Q: The target is an archaeal DUF371 domain-containing protein.

Target sequence: MKIKYEGKGHENVRSTHKMTLEFTKDGHLTPRGDCIVAVSFPIGCAQLPPEFKKLLSNDNAALRIRISCGGETDEIHAQGSKELKLTHPTDIVIRKSTFIDDRTLAINANKAASDLKKALVENLKKNIPVEVEFEVRHSAMEEERHLPLDFLENP

Starting minibinder sequence: MSAREIYRAARRFFNKYLGEEDGEIFARKFRRAARRKNTKALHRVAEAFEREMKRRGKSFSRRDLGNIFDDMEINVRELLKREENGESEEEQ

The predicted pose of the binder on its target:
């Protein structure tokens, strides 16, 4: 399932946080918000479509996040979890850790704010549109595998 | 960031919101979970903090809480990786 939203860049985007990346409905951003990469986002976790929340709230859920701004694009891969809450009214957070609170959209991300392409970050510092696409897939749905990985690889 | 630096930040955070007496109790639980490299125990400390703040009817910085626990979980992962390689970096 694929969904798309548009927020805005902001002059105070730093994109330097090593563990998280955040989108927020808030239009205000100070340099202390070093995980925030888009403001004036149309949703927080609470407003995600119910079907998307259901798909993402699964330990087999793989999430792809694509961020585009000013002709530059970057992509993040992360995981859902059956423990996701998805109830925060204004914020969406992607985490490299497995920590889950009401703002957490996805865990075990391969990138946080500091890992975004420099050219994209420079555009995120401008007051221009930022497109964010979320795509959720279930990697195990088609295979229905119950065999452990060591059985599949090992002798 | 070192486990000591993360612990100090967590201790300041807990003391700020809970006061020194209860803040020190949470800081010690956080430190113990981190020293045991037990990510589930770390998350239980965060959950207990959220419940206590709800009981008190007080708000807190969810961003700061998340950052502290994210930092310690990653630090624990690095320590476990170093133990696999025969190194030790554990501090008191």
């Amino acid at each position: 399932m694929k969904i798309k939203y548009e927020g805005k860049g902001h002059e105070n985007v730093r994109s330097t946080h090593k563990m998280t990346l955040e989108f927020t409905k808030d239009g205000h951003l100070t340099p202390r918000g070093d995980c925030i990469v888009a403001v004036s986002f149309p949703i927080g976790c609470a407003q995600l479509p119910p079907e998307f929340k259901k798909l993402l709230s699964n330990d087999n859920a793989a999430l792809r996040i694509r961020i585009s701004c000013g002709g530059e694009t970057d992509e993040i891969h992360a995981q859902g979890s059956k423990e996701l809450k998805l109830t925060h009214p204004t914020d969406i957070v992607i985490r490299k850790s497995t920590f889950i609170d009401d703002r957490t959209l996805a865990i075990n991300a391969n990138k946080a704010a500091s890992d975004l392409k420099k050219a994209l970050v420079e555009n995120l510092k401008k007051n221009i549109p930022v497109e964010v696409e979320f795509e959720v897939r279930h990697s195990a749905m088609e295979e229905e595998r119950h065999l452990p990985l060591d059985f599949l690889e090992n002798p | 960031m070192s486990a000591r630096e993360i612990y100090r930040a967590a201790r300041r955070f807990f003391n700020k919101y809970l006061g020194e007496e209860d803040g020190e109790i949470f800081a010690r639980k956080f430190r113990r979970a981190a020293r045991r490299k037990n990510t589930k125990a770390l998350h239980r400390v965060a959950e207990a903090f959220e419940r206590e703040m709800k009981r008190r009817g007080k708000s807190f910085s969810r961003r700061d809480l998340g950052n502290i626990f994210d930092d310690m979980e990653i630090n624990v992962r690095e320590l476990l990786k170093r133990e696999e390689n025969g190194e030790s970096e554990e501090e008191q």

A: All structures and binding outcomes described here are computed predictions, not measurements.

Q: What happens with T39Q in the binder's helix 3 together with E73R in helix 4?

A: The pair is predicted to impair binding severely. T39 only grazes target T98, whereas E73 rests against target S97 and T98, hydrogen bonding to T98's backbone and side chain. The candidate has no reliable docked position. Replacing a hydrogen-bond acceptor with a long, positive donor is the likelier cause, though the edits are not separated.

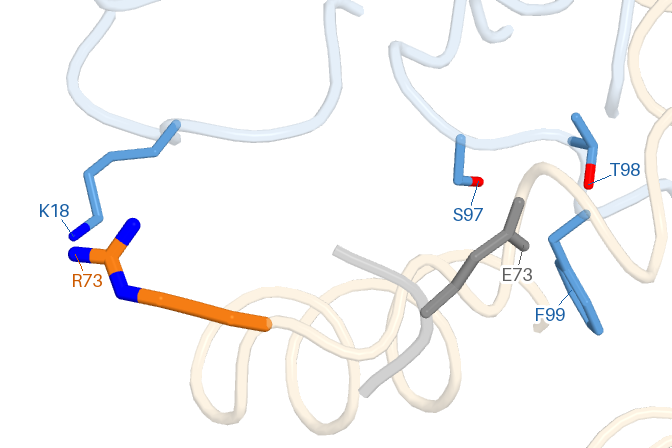
E73R near target S97, T98 and F99, with the old side chain gray, the new one orange and target residues blue. Each close-up shows one of several predicted models, with close polar atoms joined by dashes; some don't hold up in repeat predictions, and the text doesn't count them.

Q: What about D70L, in helix 4?

A: It comes out far behind the starting design in the prediction. D70 lies against target M19 and S97, forming a salt bridge with R95 and a hydrogen bond with S97. Leucine can make neither polar interaction, which may explain why no convincing complex emerges.

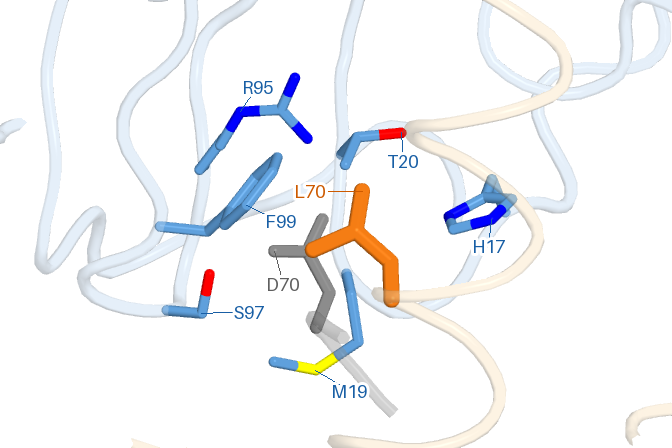
D70L beside target M19, R95 and S97.

Q: And G66E with N67H, a turn earlier?

A: The calculation strongly disfavors them. G66 sits at the fringe of target R95 and F99, and N67 hydrogen bonds to target H17. Larger side chains might crowd this spot, but the new placement is uncertain, and neither edit can be blamed alone.

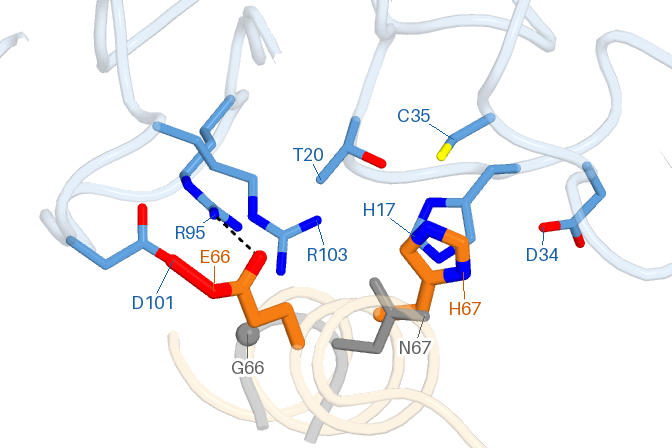
G66E and N67H near target H17, R95 and D101.

Q: How does E73P fare?

A: It is predicted to bind far worse, with no dependable binding mode. Proline cannot reproduce glutamate's hydrogen bonds to target T98, and it may also distort helix 4.

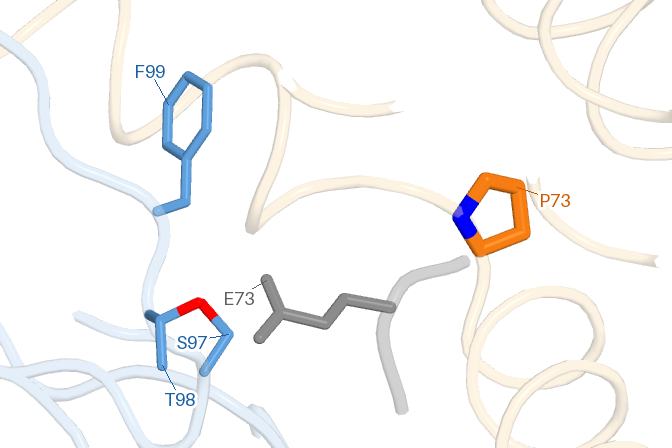
E73P beside target S97, T98 and F99.

Q: Farther along that helix, what does R77L do?

A: This edit is predicted to be very damaging. R77 hydrogen bonds to target N108 and the backbone of K96. Leucine's side chain donates no hydrogen bonds, a plausible reason the candidate finds no clear seat on the target.

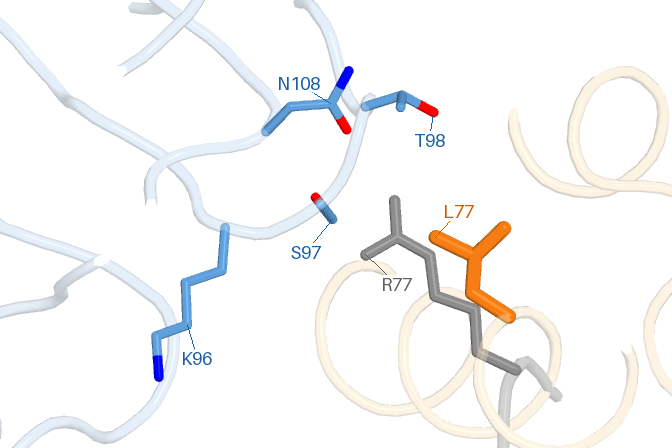
R77L near target K96, T98 and N108.

Q: What if D70 keeps its charge, as in D70E?

A: That candidate falls far behind in the prediction, and its contacts cannot be trusted. The extra methylene probably pushes the carboxylate past the spot where it meets target R95 and S97.

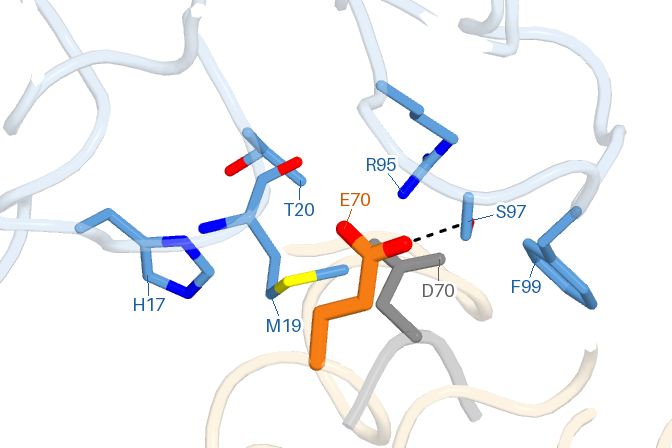
D70E among target M19, R95 and S97.

Q: And if it keeps its size, as in D70N?

A: Predicted binding is again much worse, with no settled complex. Neutral asparagine gives up the salt bridge to target R95. Together, the edits here suggest that both aspartate's charge and its length matter.

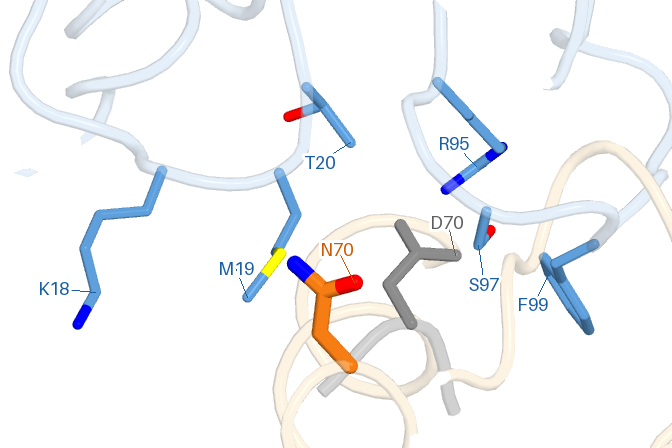
D70N with target M19, R95 and S97.

Q: What comes of E73D?

A: It is predicted to improve binding, giving a new best design so far. D73 keeps the packing against target S97 and T98 and the hydrogen bonds to T98. Elsewhere, binder R62 gains a backbone hydrogen bond with target R103, and binder D70 settles against target R95. The shorter acid may let the helix sit more snugly.

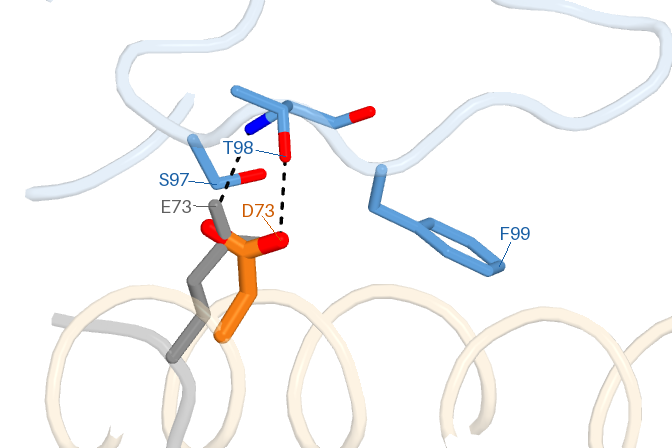
E73D next to target S97, T98 and F99.

Q: With D73 carried forward, how does A46V in helix 3 do?

A: It is heavily disfavored by the calculation. A46 touches target F99, while the valine candidate cannot be placed reliably. There may be too little room beside the ring for a branched side chain.

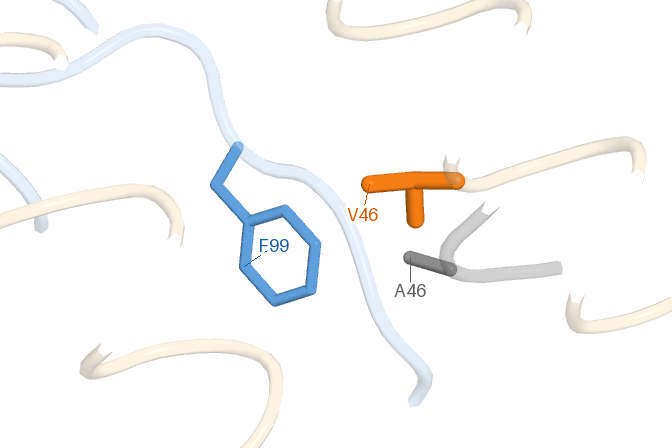
A46V facing target F99.

Q: What about D73H?

A: Histidine is predicted to impair binding greatly, leaving the docking uncertain. Its ring presumably cannot copy aspartate's hydrogen bonds to target T98, consistent with a preference for an acid here.

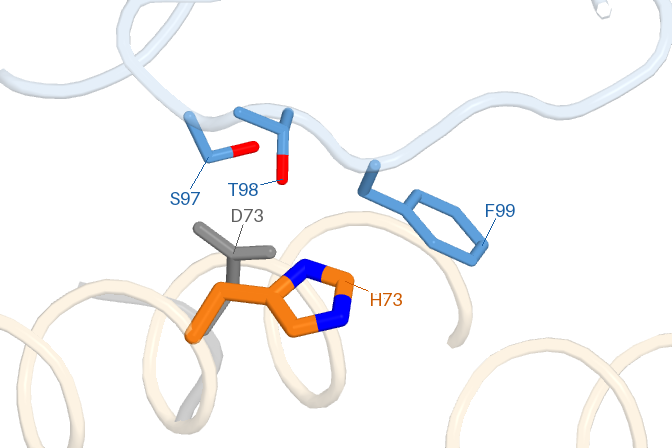
D73H alongside target S97, T98 and F99.

Q: And R62Q, early in helix 4?

A: This candidate is predicted to bind much worse than the best design so far. R62 forms a salt bridge with target D102 and also contacts R103. No credible complex appears with glutamine, perhaps because this version of the binder depends on that charge pair.

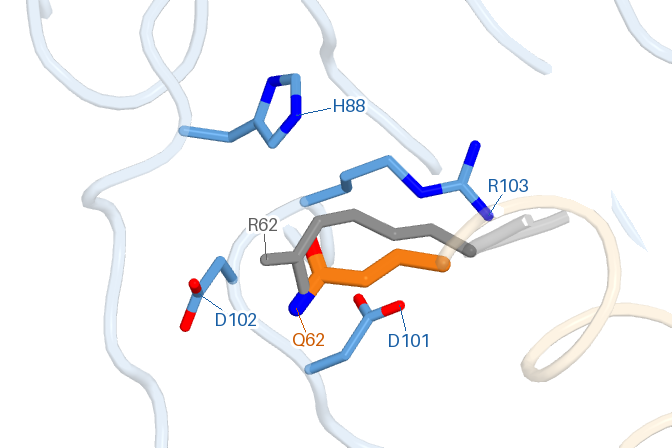
R62Q near target H88, D102 and R103.

Q: What does F69M do, midway along helix 4?

A: It is predicted to be advantageous and is carried forward. Methionine leans on target F99, as phenylalanine does. Binder I74 gains contact with target K96, while the extra contacts to target R103 and R95 that accompany E73D disappear. A flexible side chain may fit F99 more comfortably, though the contacts alone do not explain the gain.

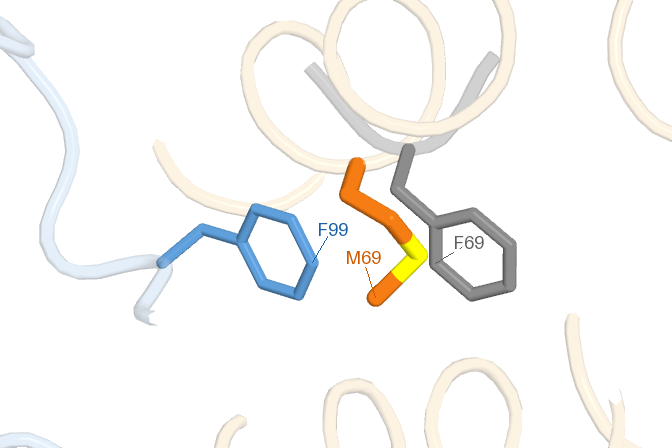
F69M against target F99.

Q: How does R62K compare?

A: Lysine comes out ahead in the prediction and joins D73 and M69 in the best design so far. Like arginine, it forms a salt bridge with target D102 and lies along R103, so the contacts offer no clear reason for its advantage.

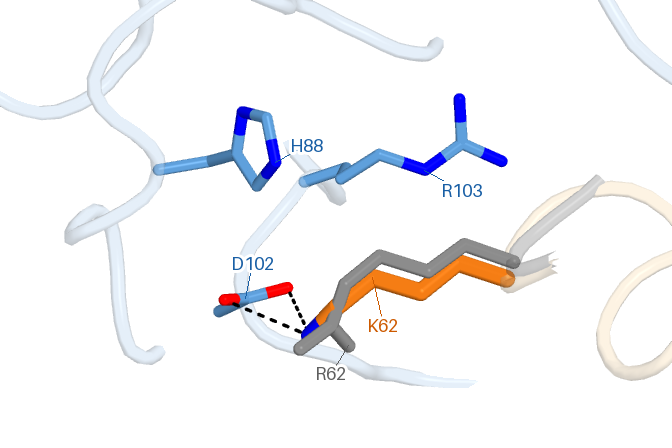
R62K beside target H88, D102 and R103.

Q: What if K62E reverses that charge?

A: The reversal is predicted to be highly damaging. E62 gains a salt bridge with target R103 and a hydrogen bond to H88, but loses the pairing with target D102 and approaches the negative D91. Those costs appear to outweigh the new bonds.

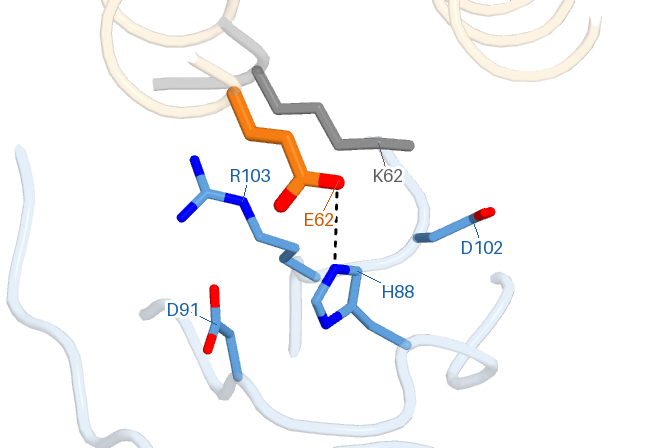
K62E among target H88, D91, D102 and R103.

Q: What about N67S?

A: It is predicted to be tolerated, with little change, so N67 stays. Asparagine hydrogen bonds to target H17, whereas serine makes no lasting contact. That bond seems to contribute little.

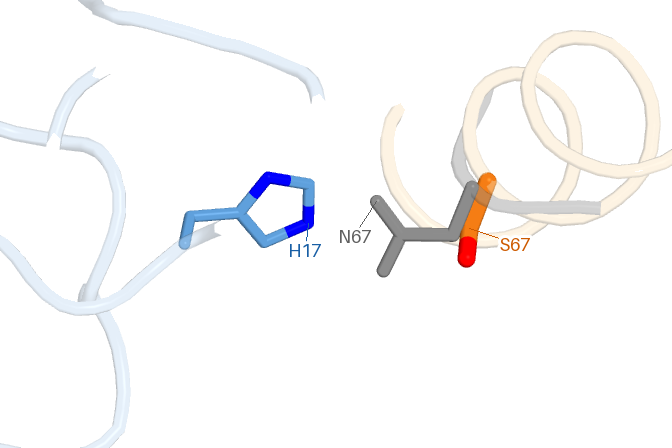
N67S near target H17.

Q: And K62Q together with D71E, both in helix 4?

A: The pair is favored by the calculation, and both edits are kept. Q62 trades the salt bridge for hydrogen bonds to target H88 and D102 while staying against R103. E71 rests on target M19, which D71 only brushes. Neither edit can take sole credit. Given the poor prediction for R62Q before M69 and E71 are present, glutamine's effect may depend on the rest of the binder.

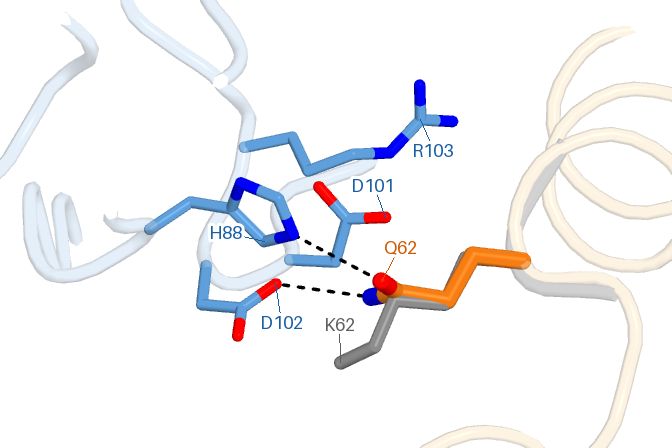
K62Q with target H88, D102 and R103.

Q: What happens next door with R63D?

A: It comes out about level in the prediction, and R63 remains. Arginine forms a salt bridge with target E22 but sits near the positive R103; aspartate pairs with R103 but sits near E22. Attraction and repulsion seem simply to swap places. Binder E50 also gains a salt bridge to target K85, and binder Q62 a backbone hydrogen bond with R103, without evident benefit.

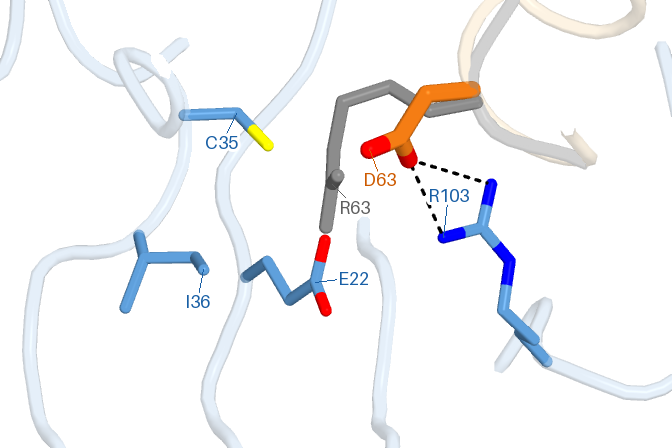
R63D near target E22, C35 and R103.

Q: Which design is best overall?

A: The one carrying R62Q, F69M, D71E and E73D, which is predicted to bind far better than the start, with a confidently modelled interface.

Final sequence: MSAREIYRAARRFFNKYLGEEDGEIFARKFRRAARRKNTKALHRVAEAFEREMKRRGKSFSQRDLGNIMDEMDINVRELLKREENGESEEEQ

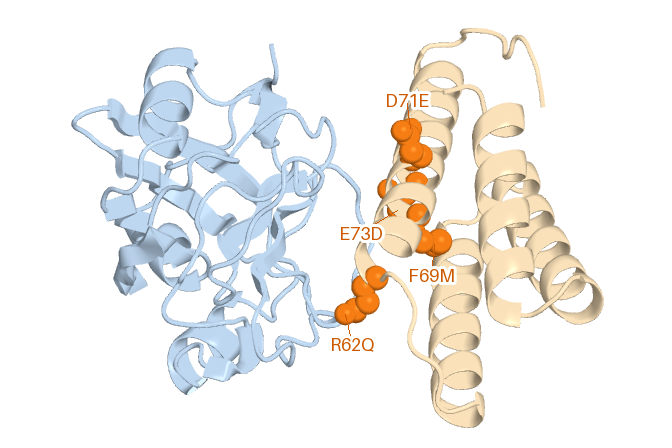
The final complex, with the target pale blue, the binder pale orange and side chains that differ from the start as orange spheres.

Q: What does this target want from a binder?

A: The predictions favor precisely placed polar groups along helix 4: aspartate at 70 for target R95 and S97, an acid at 73, preferably aspartate, for target T98, and arginine at 77 for target K96 and N108. Around target F99, they favor small A46 and flexible M69, with binder H43 alongside. Binder E71 and I74 cover target M19.

At binder position 62, facing target D102, they favor lysine over arginine, and accept glutamine in the company of M69 and E71. Positions 63 and 67 look more forgiving, tolerating aspartate and serine respectively.

The predictions argue against lengthening or neutralizing D70, putting proline or histidine at 73, and using leucine at 77, valine at 46 or glutamate at 62. Arginine at 73 and added bulk at 66 and 67 also look risky, although that evidence comes only from paired edits.